The target was a DUF5348 domain-containing protein from Bacillaceae.

Target sequence: MGDLLSLLTEYRHRQVVVNFYEEDELVARDGFFFDGIERSDGLLSFIKDGRIRWSIRLDDYPSYEIVHDFPRRYRFYGQHRAVELYFPS

Starting minibinder sequence: NSGDVDESVRLRKLPDGRYRIEGRIISGAIEITLDLILDPDEVSEAETRRIFFQAIDLFEALAEILAAAQ

Predicted starting complex, target first:
């Protein structure tokens, strides 16, 4: 998890797109900018202007995968749910 | 006056069986919203999902326009 934090921090000040899946169906998409990433109290959080803009509870998504597509995708897997991050250029 | 743009689009099933598509985009002082409630007796689930993807495409395009406008 620490290596993931370092990897995602390299995308600071870029747009991140977050896709939310339930039962393998897309149910939501968010797009936003961030200037920091924190891991605290079981949350992985994207920070913008000193505030948490978006977070994921790591216990709800016990595994992750880095998919080496173009662009690279970071997928988090929970029970019947998934969250995918990517950083469009 | 920031080039930063926040956008979101969501599809939810309501307790009464209807579907709600919500979109929101915020760019500085500008806020644009979309809120559609669709009845499966009038609009099929397949059509509801098509509208959801159209809303995603629309808000993505709006975010690009707003980001470029600064």
């Amino acid at each position: 998890m620490g290596d993931l934090l370092s990897l995602l921090t390299e995308y600071r000040h870029r747009q991140v797109v977050v896709n939310f899946y339930e039962e393998d169906e897309l149910v939501a998409r968010d797009g936003f900018f961030f200037d920091g990433i924190e891991r605290s109290d079981g949350l992985l959080s994207f920070i913008k202007d000193g505030r948490i803009r978006w977070s994921i509870r790591l216990d709800d998504y016990p595994s992750y995968e880095i998919v080496h597509d173009f662009p690279r995708r970071y997928r988090f897997y929970g029970q019947h749910r998934a969250v995918e991050l990517y950083f469009p250029s | 006056n920031s080039g930063d743009v926040d956008e979101s689009v969501r599809l939810r099933k309501l307790p009464d069986g209807r579907y709600r598509i919500e979109g929101r985009i915020i760019s500085g002082a500008i806020e644009i919203t979309l809120d559609l409630i669709l009845d499966p007796d009038e609009v099929s689930e397949a059509e509801t999902r098509r509208i959801f993807f159209q809303a995603i495409d629309l808000f993505e395009a709006l975010a690009e326009i707003l980001a470029a406008a600064q």

All structures and changes in binding described here were computed, and none was measured.

The first candidate, A63S, was predicted to be harmless but brought no gain. A63, in the binder's helix, had no persistent contact with the target, and serine only grazed target Q15. The starting design remained the template, the best design so far and the base for further mutations.

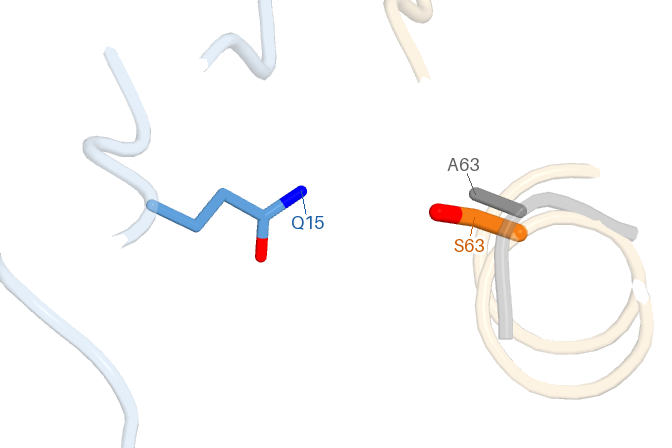
A63S beside target Q15, with the old side chain in gray, the new one in orange and target residues in blue. Throughout, dashed lines are the polar contacts of just the one model drawn; only those that persist from model to model count as bonds in the text.

R10T was disfavored by the calculation and was dropped. R10, on the binder strand that paired with a target strand, lay against target A28 and formed a salt bridge with target D30. Threonine kept the contact with A28 but had no charge to offer D30, which probably accounted for the cost in this template.

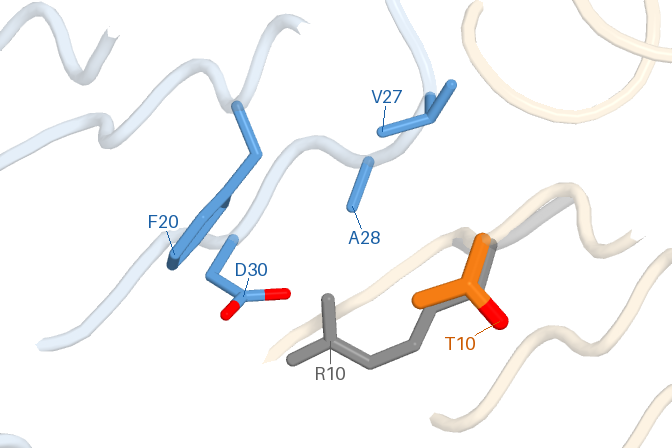
R10T with target F20, V27, A28 and D30.

With I56V+E64A, predicted binding was weaker, and the template stood. I56 in the binder's helix rested against target R29, which valine, one carbon smaller, scarcely reached. Neither residue at binder position 64 had a lasting target contact. Lost packing was a plausible cause, although the two mutations were not tested separately.

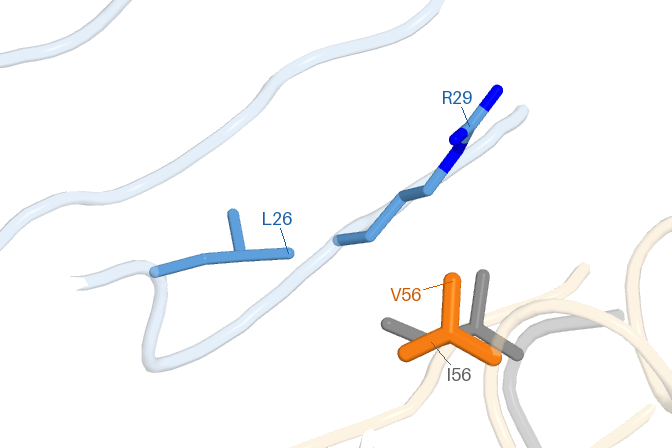
I56V with target L26 and R29.

D4E was predicted to stabilize the complex, and this candidate became the template. In the binder's N-terminal loop, aspartate and glutamate both leaned on target F33 and formed a salt bridge with target K48. The extra methylene may have eased the geometry in this setting, but the unchanged contacts did not explain the gain.

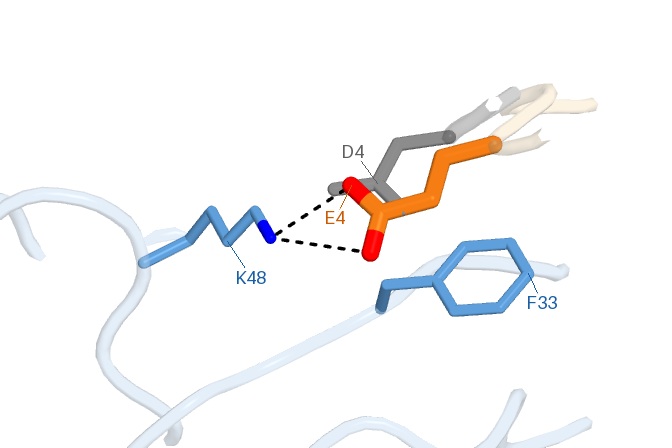
D4E with target F33 and K48.

D6W+S8W was strongly disfavored by the calculation and was discarded. On the binder strand, D6 had touched target F32 and paired with target R53, while S8 had hydrogen-bonded to target D30. With both replaced, the binder could not be placed reliably. Two bulky indoles presumably fitted poorly where small polar groups had served, though either might have been chiefly responsible.

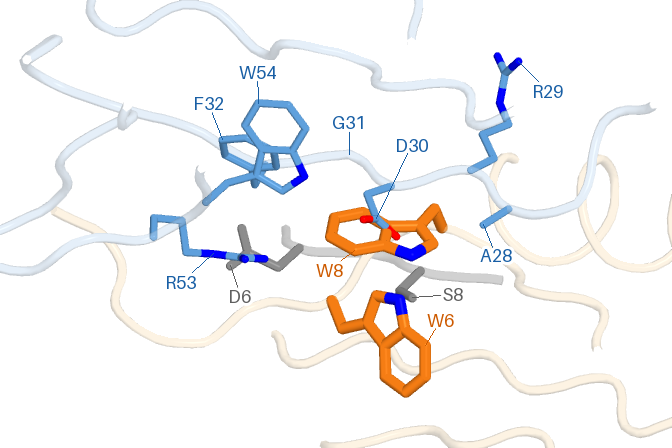
D6W+S8W laid onto the earlier design's pose, near target D30, F32 and R53.

E7D+L11Q was expected to be a much weaker binder and was not kept. In the template, binder E7 and L11 made backbone hydrogen bonds to target G31 and V27, respectively. The candidate sat differently: D7 formed a salt bridge with target R53, and Q11 engaged target R29 through packing and hydrogen bonds, including backbone pairing. The strand had apparently slipped out of register, and its new contacts did not compensate.

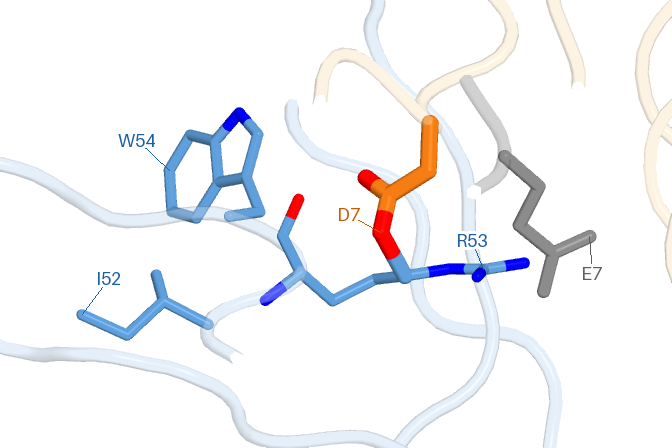
E7D near target I52, R53 and W54, with the old binder laid onto the new pose.

E4L was predicted to destabilize the complex, so glutamate stayed. Leucine preserved the loop's contact with target F33 but gave up the salt bridge to target K48. Hydrophobic contact with the ring seemed insufficient to replace a side chain that served both neighbors.

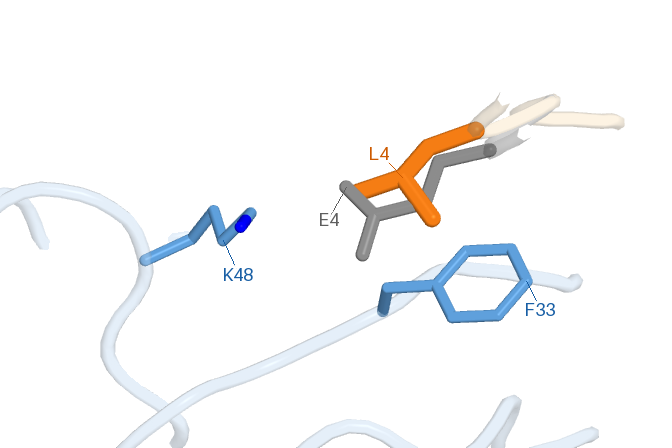
E4L with target F33 and K48.

Predicted binding for E4Q+R10I was far weaker, and the candidate was set aside. Binder Q4 still met target F33 but offered target K48 only a neutral hydrogen bond. Binder I10 retained target A28 and lost the pairing with target D30. The removal of salt bridges at both sites probably outweighed a new hydrogen bond from binder D6 to the backbone of target F33.

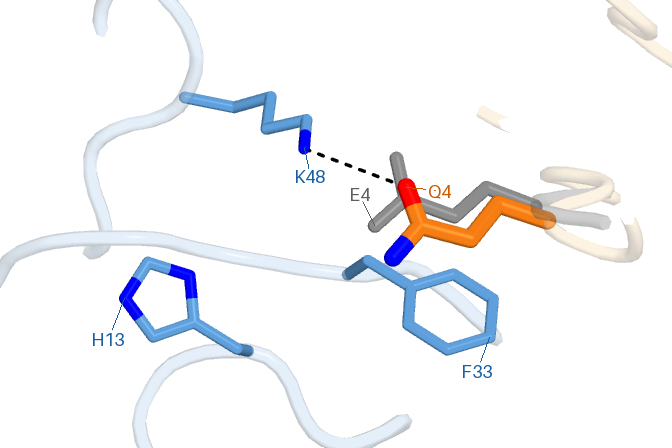
E4Q with target H13, F33 and K48.

E4R+F53L was predicted to be harmful and went no further. Binder R4 stayed against target F33 and hydrogen-bonded to the backbone of target H13, but it brought a positive charge close to target K48. In the binder's helix, leucine kept only a trace of the contact F53 had made with target L26. Charge repulsion was a likely contributor, though its share was not isolated.

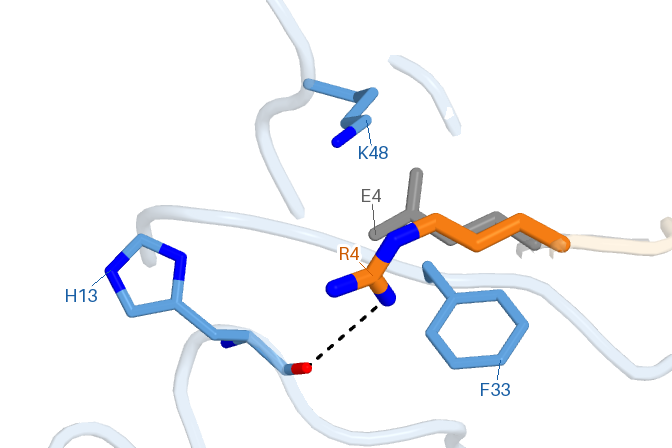
E4R with target H13, F33 and K48.

E7Q+I56Q was heavily disfavored by the calculation, leaving the template unchanged. Binder Q7 kept the backbone hydrogen bond to target G31 and also packed against it, while binder Q56 still lay against target R29. These contacts did not explain so large a loss. Added polarity at position 56, where a hydrophobic side chain had been, was one possible cause.

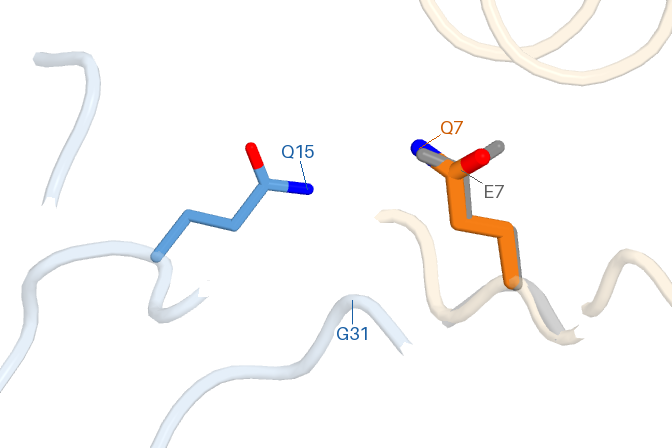
E7Q with target Q15 and G31.

N1Q left predicted binding essentially unchanged and was not adopted. The binder's first residue had only brushed target K48, and glutamine made no sustained target contact. The chain end appeared to contribute little to recognition.

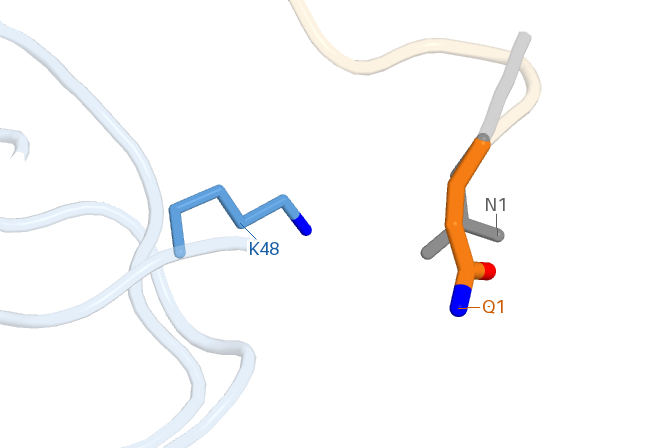
N1Q with target K48.

R10Y+F52P was predicted to destabilize the complex severely and was rejected. Binder R10 had engaged target A28 and D30, and binder F52 had covered target L26 and V27. The candidate had no dependable binding pose. Tyrosine removed a complementary charge, while proline removed an aromatic surface and, lacking a backbone NH, may also have disrupted the helix.

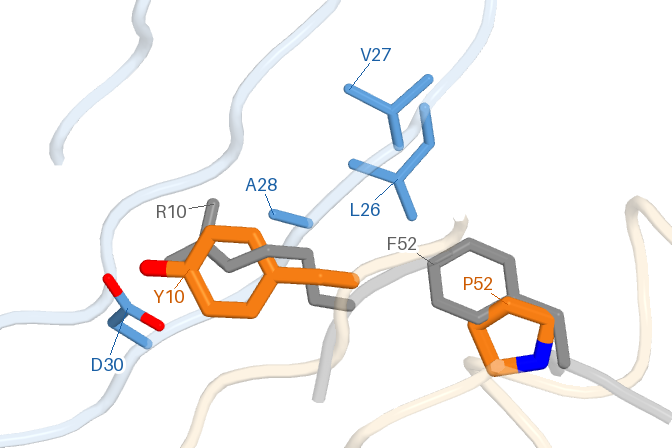
R10Y+F52P laid onto the earlier design's pose, with target L26, V27, A28 and D30.

For E4F, predicted binding was much weaker, and the template was retained. Phenylalanine in the binder's loop contacted target F33 but could not form the salt bridge with target K48. As with leucine, the result suggested that a neighboring aromatic ring was not reason enough to make this position hydrophobic.

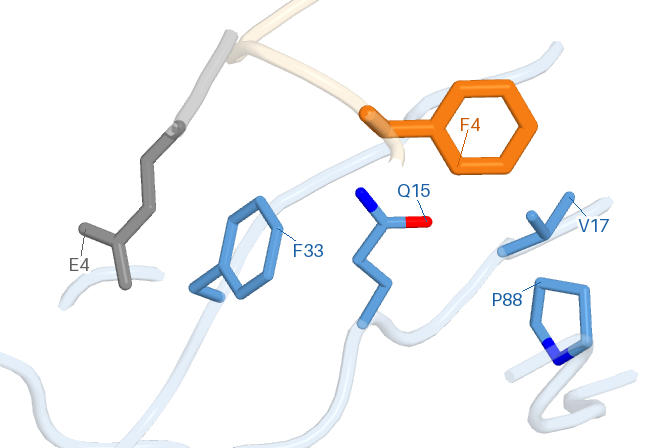
E4F near target Q15, V17, F33 and P88, with the old binder laid onto the new pose.

S44P+I56V was expected to be a weaker binder and was not carried forward. Position 44, in a binder loop, made no persistent target contact as either serine or proline. Valine at binder position 56 again lost most of isoleucine's packing against target R29. The recurrence pointed toward the shorter side chain, although an effect of proline on the loop could not be excluded.

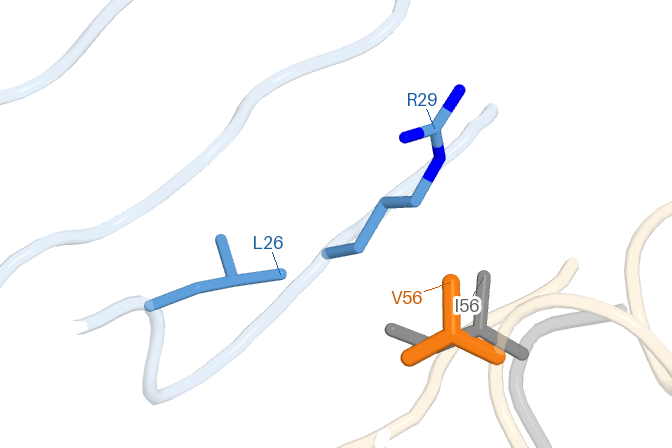
I56V beside target L26 and R29.

V5P+A67Q was favored by the calculation and became the new template. Binder V5 had only skimmed target Q15, G31 and F33, whereas proline settled against F33. In the binder's helix, Q67 reached lightly toward the same ring, where alanine had made no stable contact. Binder D6 also shifted its packing from target F32 to R53. Proline may have stiffened the N-terminal loop in a useful shape, but the gain could be assigned only to the pair.

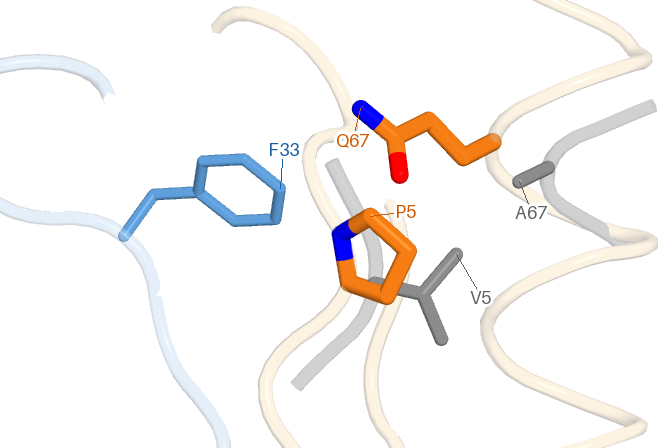
V5P+A67Q with target F33.

E4D+E7Y was predicted to be helpful, and both mutations entered the template. Back at binder position 4, aspartate kept the contact with target F33 and the salt bridge with target K48, and it also packed against that lysine. On the binder strand, Y7 preserved the backbone hydrogen bond to target G31 while extending its packing from G31 to target D30. The broader surface of tyrosine was a plausible source of the gain, since glutamate had earlier been preferred at position 4, but neither mutation was tested alone in this template.

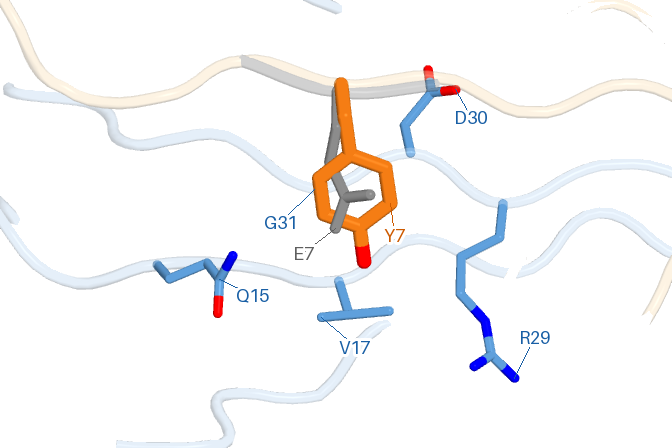
E7Y with target Q15, V17, R29, D30 and G31.

With D4Y+F52Y, predicted binding became far weaker, and the candidate was discarded. Binder Y4 lay against target Q15 and F33 but surrendered the salt bridge to target K48. Binder Y52 kept target L26 and gained a hydrogen bond to the backbone of target A28, while losing its packing against target V27. Binder P5 and Y7 also lost their contacts with target F33 and D30, respectively. The missing charge and the disturbed packing may both have contributed.

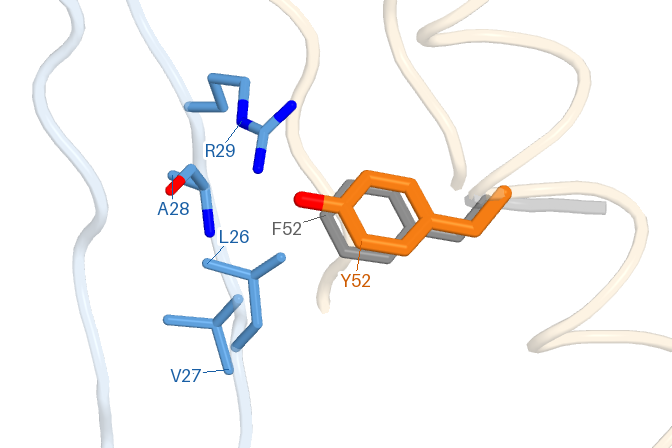
F52Y with target L26, V27, A28 and R29.

L11F+R49M was predicted to be harmless, though it did not displace the template. Phenylalanine at binder position 11 maintained the backbone hydrogen bond to target V27, which required no particular side chain. In the binder's helix, M49 still touched target E25 but lacked arginine's salt bridge to it and hydrogen bond to the backbone of target L26. Binder E45 also came close to the like-charged E25. The contacts did not explain why these changes cost so little; the polar interactions may have been dispensable, or F11 may have offset their loss.

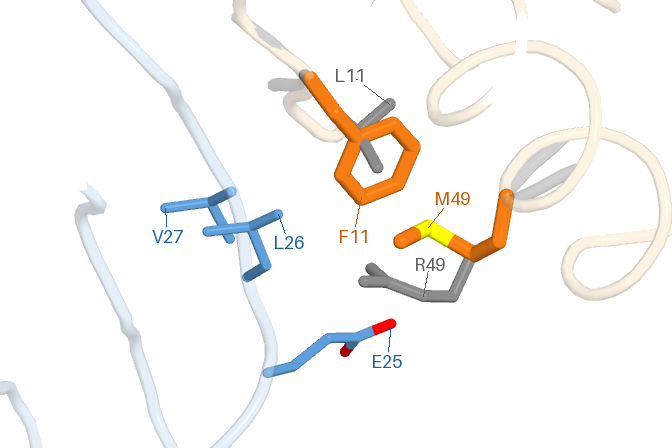
L11F+R49M with target E25, L26 and V27.

R10N+F53L was neither favored nor disfavored by the calculation, so the template stayed. Binder N10 kept the contact with target A28 but not the salt bridge with target D30, and binder L53 hardly reached target L26. Meanwhile, binder Y7 gained packing against target R29. That contact may have compensated, which would explain why losing R10 was tolerated here although it had been costly in the starting design.

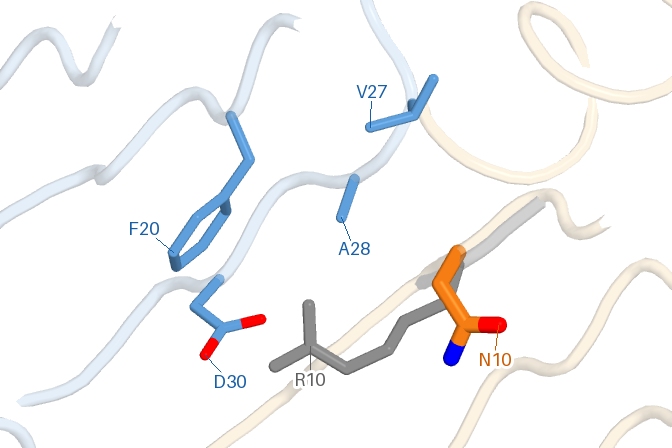
R10N with target F20, V27, A28 and D30.

The best design overall was the template produced by E4D+E7Y. Because position 4 had returned to aspartate, it differed from the start only by V5P+E7Y+A67Q. It was expected to be a much stronger binder than the starting design, and its interface was predicted with confidence, with binder P5 and Q67 both resting against target F33.

Final minibinder sequence: NSGDPDYSVRLRKLPDGRYRIEGRIISGAIEITLDLILDPDEVSEAETRRIFFQAIDLFEALAEILQAAQ

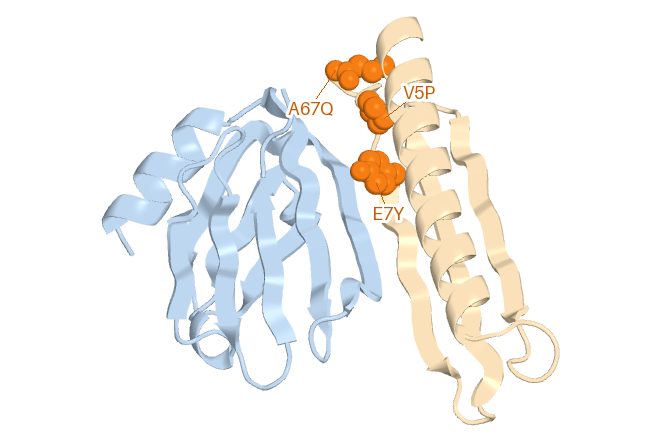
The final complex, with the target in pale blue, the binder in pale orange and the side chains that differ from the start as orange spheres.

The predictions favored a binder whose strand paired with the target's, using the backbone at positions 7, 9 and 11 to hydrogen-bond with target G31, R29 and V27. Beside this pairing, the clearest preference was for an acidic residue at binder position 4, able to touch target F33 and neutralize target K48. The best design added proline at 5 and glutamine at 67 around F33, and tyrosine at 7 over target D30 and G31, although each arrived with a second mutation. It also retained salt bridges from binder D6, R10, R49 and E60 to target R53, D30, E25 and R29, respectively. Of these, R10 and R49 could be replaced in double mutants of the final template, and E60 was never varied.

On the binder's helix, the predictions favored keeping phenylalanine at 52 against target L26 and V27, and isoleucine at 56 against target R29, while position 53 appeared more forgiving. They argued most consistently against a neutral or positive side chain at binder position 4. On the evidence of paired mutations, they also argued against tryptophans at 6 and 8, proline or tyrosine at 52, a smaller or polar residue at 56, and changes that shifted the register of the paired strand.